The target was acylphosphatase, a small enzyme that hydrolyses acyl phosphates, and the binder was an antibody Fv.

Target sequence: MKHLNITVKGRVQGVSYRAATKAVADQLGVKGFIRNEPGGDVFIEAEGDKLSLEMFLEWCHEGPEHANVNLVESHEGELKNYRNFEIVKKSL

Starting design: VH: QVQLVQSGAEVKKPGASVKVSCKASGYLFLISTMEWVRQAPRQGLEWMGEIHPLLNDIRLNQKFKDRVTMTRDTSTSTVYMELSSLRSEDTAVYYCARLKSSGRLVYWGQGTLVTVSS VL: DIVMTQTPLSLSVTPGQPASISCRSSQSLVDSFGVSWLYWYLHKPGQPPQLLIYEASNRFSGVPDRFSGSGSGTDFTLKISRVEAEDVGVYYCMQALQGPRTFGGGTKVEIK

Co-folded model of the target and the binder:
Amino acid sequence: MKHLNITVKGRVQGVSYRAATKAVADQLGVKGFIRNEPGGDVFIEAEGDKLSLEMFLEWCHEGPEHANVNLVESHEGELKNYRNFEIVKKSL
Amino acid sequence: QVQLVQSGAEVKKPGASVKVSCKASGYLFLISTMEWVRQAPRQGLEWMGEIHPLLNDIRLNQKFKDRVTMTRDTSTSTVYMELSSLRSEDTAVYYCARLKSSGRLVYWGQGTLVTVSS
Amino acid sequence: DIVMTQTPLSLSVTPGQPASISCRSSQSLVDSFGVSWLYWYLHKPGQPPQLLIYEASNRFSGVPDRFSGSGSGTDFTLKISRVEAEDVGVYYCMQALQGPRTFGGGTKVEIK
């Protein structure tokens, strides 16, 4: 079990990226969250086994049809033991 | 290297069905949508539908949705397109293609000729 | 369905001369972000279709710079600045704004 912090850059907001990514994460058994960032990026925390995270990261580079992914950056972090994968709305 | 290898040419009678396979290699099969496009001699290119292998999400051109079934076998990295109730106007070359971001159909199978003779 | 109309149906071009192909859609292909979902493919005899231009004007990797796409809204153009022998085939525009994807009727390009 590993934890990745992922930043996705490009045309990735308003193109169903978060919804599509949650569907992929749920099928892969990847836990964590995804949110839109100010400035147009998407931020993801993802936890899973090595194979699931490799597939998940490749998904992040691909994105849904109407997205245009320019860059995916990832870094390992400490496990937070998420139980689900959730879309996080902007907080107040 | 990405490859899409399709099943061989078929000759069918009107009213029969055909099932065309498309075996993928060289990329993560599960995460990319597979498109089906045909080319009839006088009609040009026509989109038939698509399947996402991981999610099993299927979208069909309404023209064909009563006659087309799309499936996949994740263990063999293969998608299938089955067209039923064949007519002479279904004579065409059938292609699978991998969908990439920004709507790009970059990698295509070699094509499968289906001939429907009456 | 979005109807795509290509003109001309065929072109016979002297080698080294320019060619221009028009594509018109029955409705705007521009999304709320200003992206034009218009694509150009070349279908050479005996080969699968190949992508030339995506999102109206972006040349796909490896496509020679003699190919260019332009236009917006409902009117789009593919230009070949100097036609070469390997450019022979049928050119198709395609829209991917909404399903079903739809293609133009094709433009056959031949060398005189």

The site on the target combined a helical face, where V24, L28 and M55 lay among polar and acidic residues, with a loop-rich region presenting R11, Q13, E65 and H66. Numbering is sequential along each chain and follows no antibody scheme. All structures and outcomes were computational predictions, not laboratory measurements. Each mutation was made in, and compared with, the best design so far, termed the reference.

## Round 1: VH K100N

VH K100, in CDR-H3, only grazed target E62. Introduced into the binder, K100N gave a predicted affinity that was essentially conserved, and the reference stood. N100 made no lasting target contact, while VH L99 lost its packing on target E65 and VH S102 its backbone hydrogen bonds to target E65 and A67. The lysine probably contributed little, although why the neighbouring losses were tolerated was unclear.

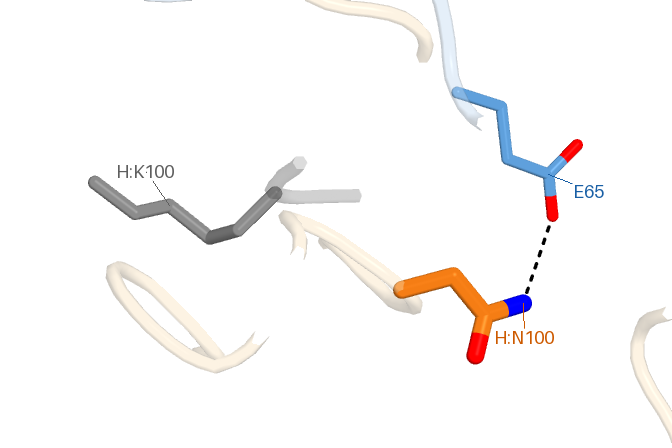
VH K100N near target E65, with the old binder laid onto the new pose (old side chain gray, new orange, target residues blue). The close-ups each come from a single predicted structure, whose polar contacts are dashed; a bond that most other predictions lack is treated as absent in the text.

## Round 2: VL W37S

VL W37, in CDR-L1, lay against target R11 and H66. For the W37S variant, the computed strength of binding shrank, and the mutation was dropped. Serine held neither contact, and hydrogen bonds from VL A96 to target H66 and VH S32 to target E62 disappeared. It was probably too small to support H66.

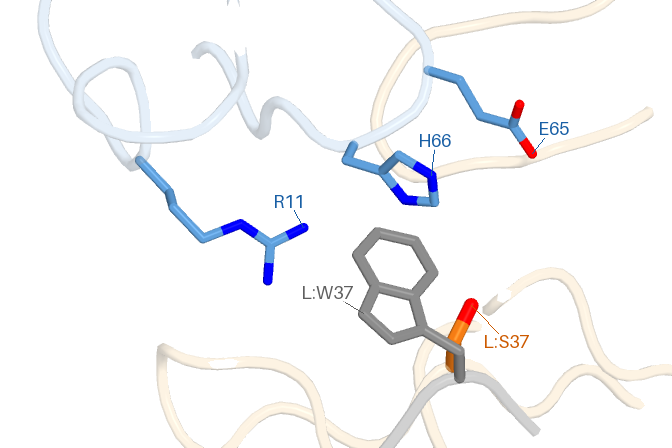
VL W37S with target R11, E65 and H66.

## Round 3: VL W37H

The same tryptophan, beside target R11 and H66, was changed to histidine. When W37H was applied, binding was expected to persist almost unchanged, so tryptophan stayed. H37 packed against H66 alone, and VH S32 again lost its bond to target E62. A ring against H66 thus appeared to matter more than either missing contact.

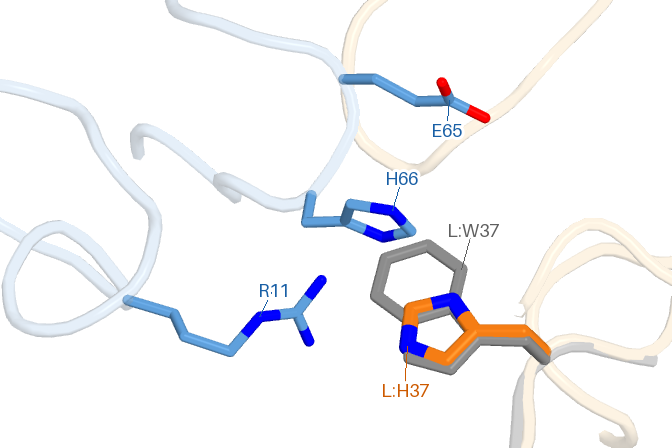
VL W37H with target R11, E65 and H66.

## Round 4: VL L97D

VL L97, in CDR-L3, only brushed target H66. L97D had no appreciable effect on predicted binding and was not retained. Aspartate remained equally marginal to H66, suggesting a position too peripheral for the new charge to matter.

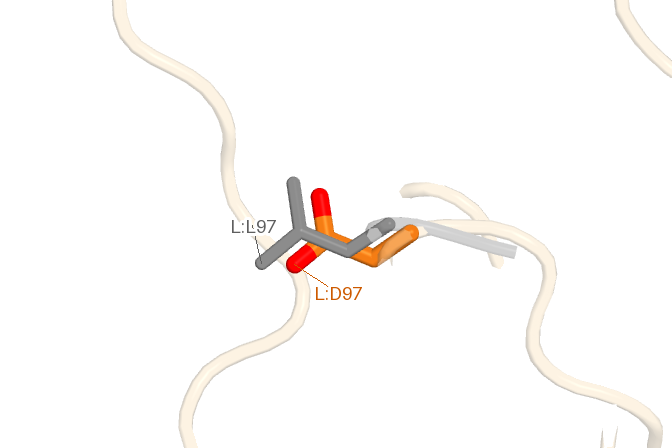
VL L97D, with no target residue near enough to be drawn.

## Round 5: VH L54F

VH L54, in CDR-H2, nestled against V24, Q27 and L28 on a target helix. L54F yielded a far looser binder in the model and was rejected. Phenylalanine touched target A23, V24 and Q27 but no longer L28. VH L30, S32 and L55 also parted from target M55, E62 and Q27, respectively, so the bulkier ring probably disturbed the fit across the helical face.

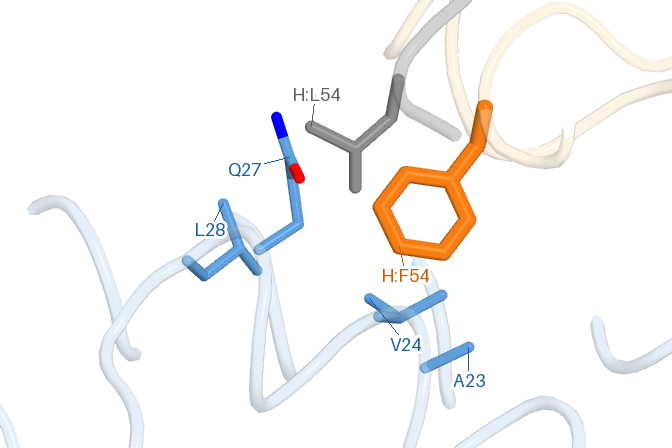
VH L54F with target A23, V24, Q27 and L28.

## Round 6: VL R101A

VL R101, in CDR-L3, formed a salt bridge with target E65. With R101A introduced, predicted affinity was severely compromised, and arginine was kept. Alanine made no stable contact, and hydrogen bonds to target E62 and H66 were lost. Target E65 now touched VL W37 and approached VH E35, in addition to the already nearby VH E50. The arginine had probably both anchored E65 and offset repulsion among these carboxylates.

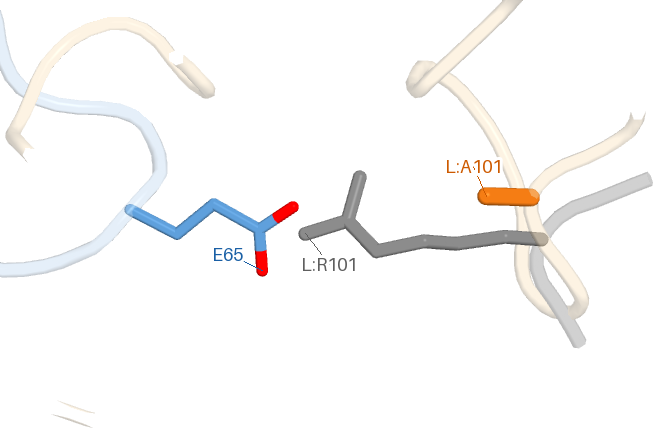
VL R101A with target E65.

## Round 7: VL R101Y

The arginine paired with target E65 was next replaced by tyrosine. For the R101Y variant, modelled binding strength fell, leaving the reference unchanged. Tyrosine hydrogen-bonded to E65, but VH L28, S32 and L99 lost contact with target M55, E62 and E65, respectively. A neutral donor seemed only a partial substitute for a positive charge.

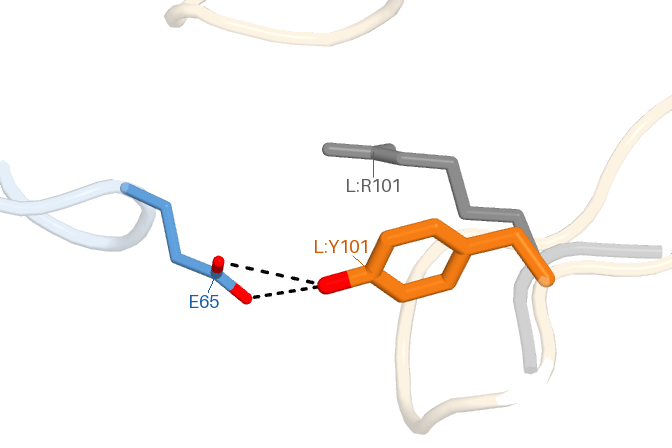
VL R101Y with target E65.

## Round 8: VH L28R

VH L28, in CDR-H1, rested on M55 and E58 of a target helix. When L28R was applied, binding was predicted to strengthen, and the variant became the reference. Arginine preserved both contacts and added a salt bridge to target E54. Either its reach or its charge could have suited this acidic surface.

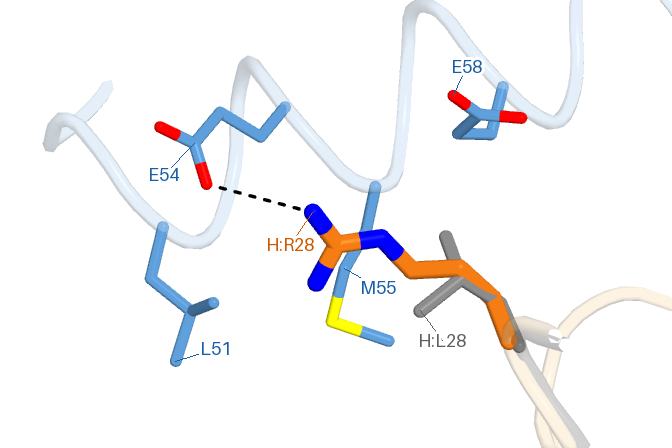
VH L28R with target L51, E54, M55 and E58.

## Round 9: VH R28F

VH R28 paired with target E54 and lay along M55 and E58. R28F had little effect on computed binding, so arginine remained. Phenylalanine packed against the same residues without a salt bridge, suggesting that covering more of the helix could serve as well as charge.

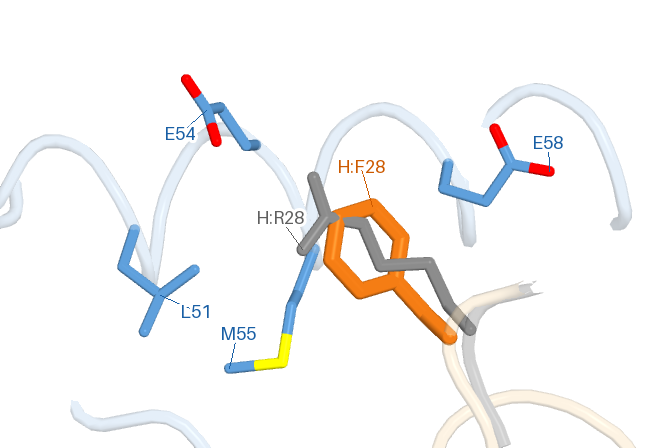
VH R28F with target L51, E54, M55 and E58.

## Round 10: VH L54V

VH L54 still contacted target V24, Q27 and L28. L54V yielded a much looser predicted binder and was discarded. Valine reached only Q27, while VH R28 and L30 came away from target M55, and VH L55 from Q27. With both smaller and larger side chains disfavoured, this patch appeared to select for shape as well as hydrophobicity.

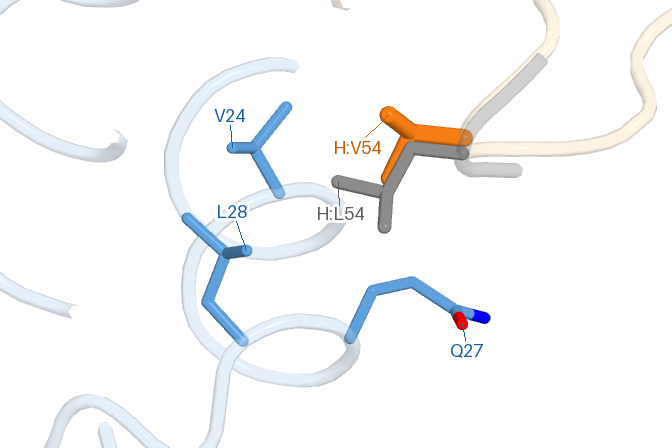
VH L54V with target V24, Q27 and L28.

## Round 11: VH I31R

VH I31, in CDR-H1, leaned on target E58. Introducing I31R greatly compromised predicted affinity, and isoleucine was retained. The complex could not be modelled reliably, so no contacts were available to explain the result. A long, charged side chain may simply not have fitted, despite the acidic surroundings.

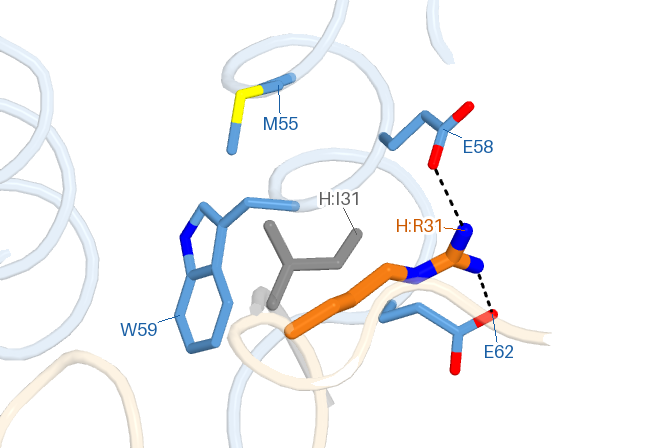
VH I31R with target M55, E58, W59 and E62.

## Round 12: VL W37F

VL W37 still spanned target R11 and H66. For the W37F variant, the expected strength of binding grew, and it became the reference. Phenylalanine touched only H66, consistent with the need for a ring there. Histidine had made the same contact without a gain, so the benefit may have come from a more hydrophobic yet still compact ring.

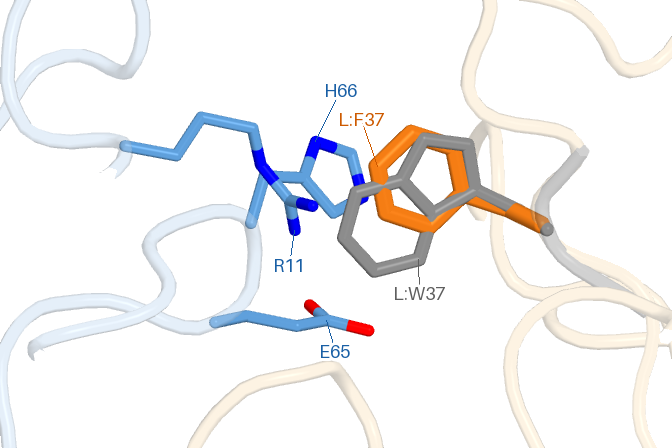
VL W37F with target R11, E65 and H66.

## Round 13: VL V35W

VL V35, in CDR-L1, sat against target R11. When V35W was applied, binding was predicted to weaken, and valine stayed. Tryptophan still touched R11, and VH I31 gained contact with target W59. These contacts did not account for the decline, although the large indole may have been awkward to accommodate.

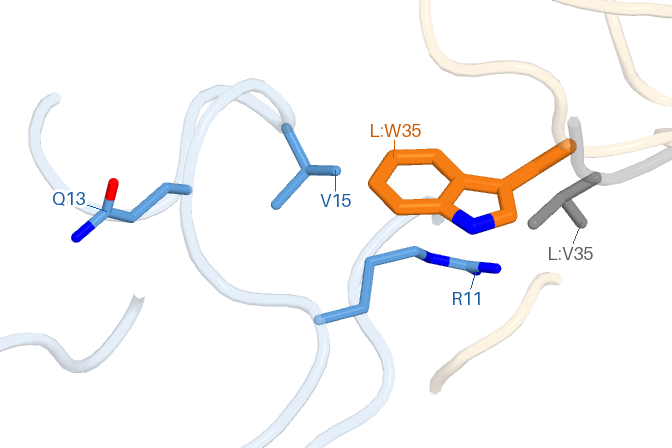
VL V35W with target R11, Q13 and V15.

## Round 14: VH R28K

In the current reference, VH R28 lay along target M55 and E58, its salt bridge now made with E58. R28K left modelled binding about the same and was not adopted. Lysine kept only the packing against E58, again implying that a salt bridge was optional. Like arginine and phenylalanine it is longer than leucine, but its contacts did not show why that should help.

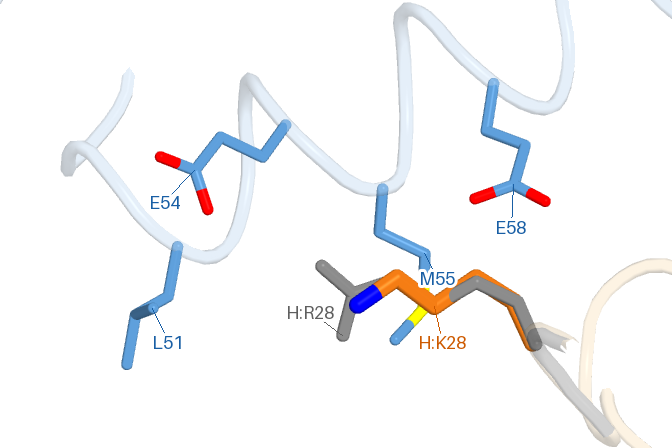
VH R28K with target L51, E54, M55 and E58.

## Round 15: VL F33N

VL F33, in CDR-L1, covered target R11, Q13 and G14. F33N yielded a tighter predicted binder, which became the reference. Asparagine stayed against R11 and hydrogen-bonded to the backbone of Q13. A small amide probably matched the exposed polar groups of this loop better than a nonpolar ring.

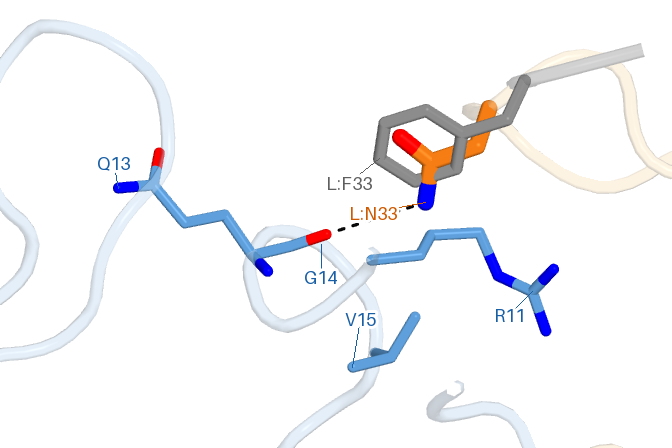
VL F33N with target R11, Q13, G14 and V15.

## Round 16: VH S101Y

VH S101, in CDR-H3, lightly touched target E62, P64, E65 and A67. Introduced into the binder, S101Y lowered the computed affinity and was rejected. Y101 made a backbone hydrogen bond with target E62 and packed against N68. The added contacts left the decline unexplained, though crowding beside the target loop was possible.

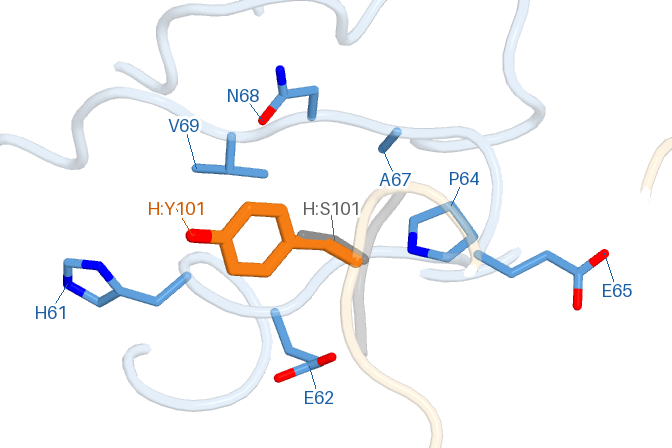
VH S101Y with target residues including E62, P64, E65, A67 and N68.

## The resulting design and the target's preferences

The best design carried VH L28R, VL W37F and VL F33N. It was predicted to bind far better than the starting design, through a confidently modelled interface.

Final design: VH: QVQLVQSGAEVKKPGASVKVSCKASGYRFLISTMEWVRQAPRQGLEWMGEIHPLLNDIRLNQKFKDRVTMTRDTSTSTVYMELSSLRSEDTAVYYCARLKSSGRLVYWGQGTLVTVSS VL: DIVMTQTPLSLSVTPGQPASISCRSSQSLVDSNGVSFLYWYLHKPGQPPQLLIYEASNRFSGVPDRFSGSGSGTDFTLKISRVEAEDVGVYYCMQALQGPRTFGGGTKVEIK

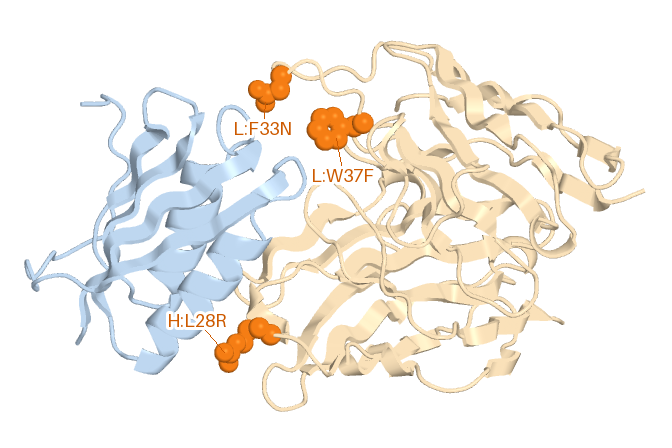
The final complex, with the target pale blue, the binder pale orange and side chains that differ from the start as orange spheres.

On the target's helical face, the predictions favoured closely fitted aliphatic side chains: leucine at VH 54 against target V24, Q27 and L28, and isoleucine at VH 31 against target E58 and W59. At VH 28 they favoured a longer side chain than leucine, with arginine, phenylalanine and lysine comparable.

Around the target's loops, they favoured arginine at VL 101 opposite E65, a ring at VL 37 against H66 (preferably phenylalanine), and a small amide at VL 33 for the Q13 backbone. Salt bridges from VH R98 to target E62 and VL E55 to target R11 also supported the modelled interface, as did backbone pairing of VH S102 and G103 with the target's E65 loop, although these positions were never mutated.

The predictions argued against enlarging or shrinking VH L54, placing arginine at VH 31, removing the charge at VL 101 or the ring at VL 37, and adding bulky aromatics at VL 35 or VH 101.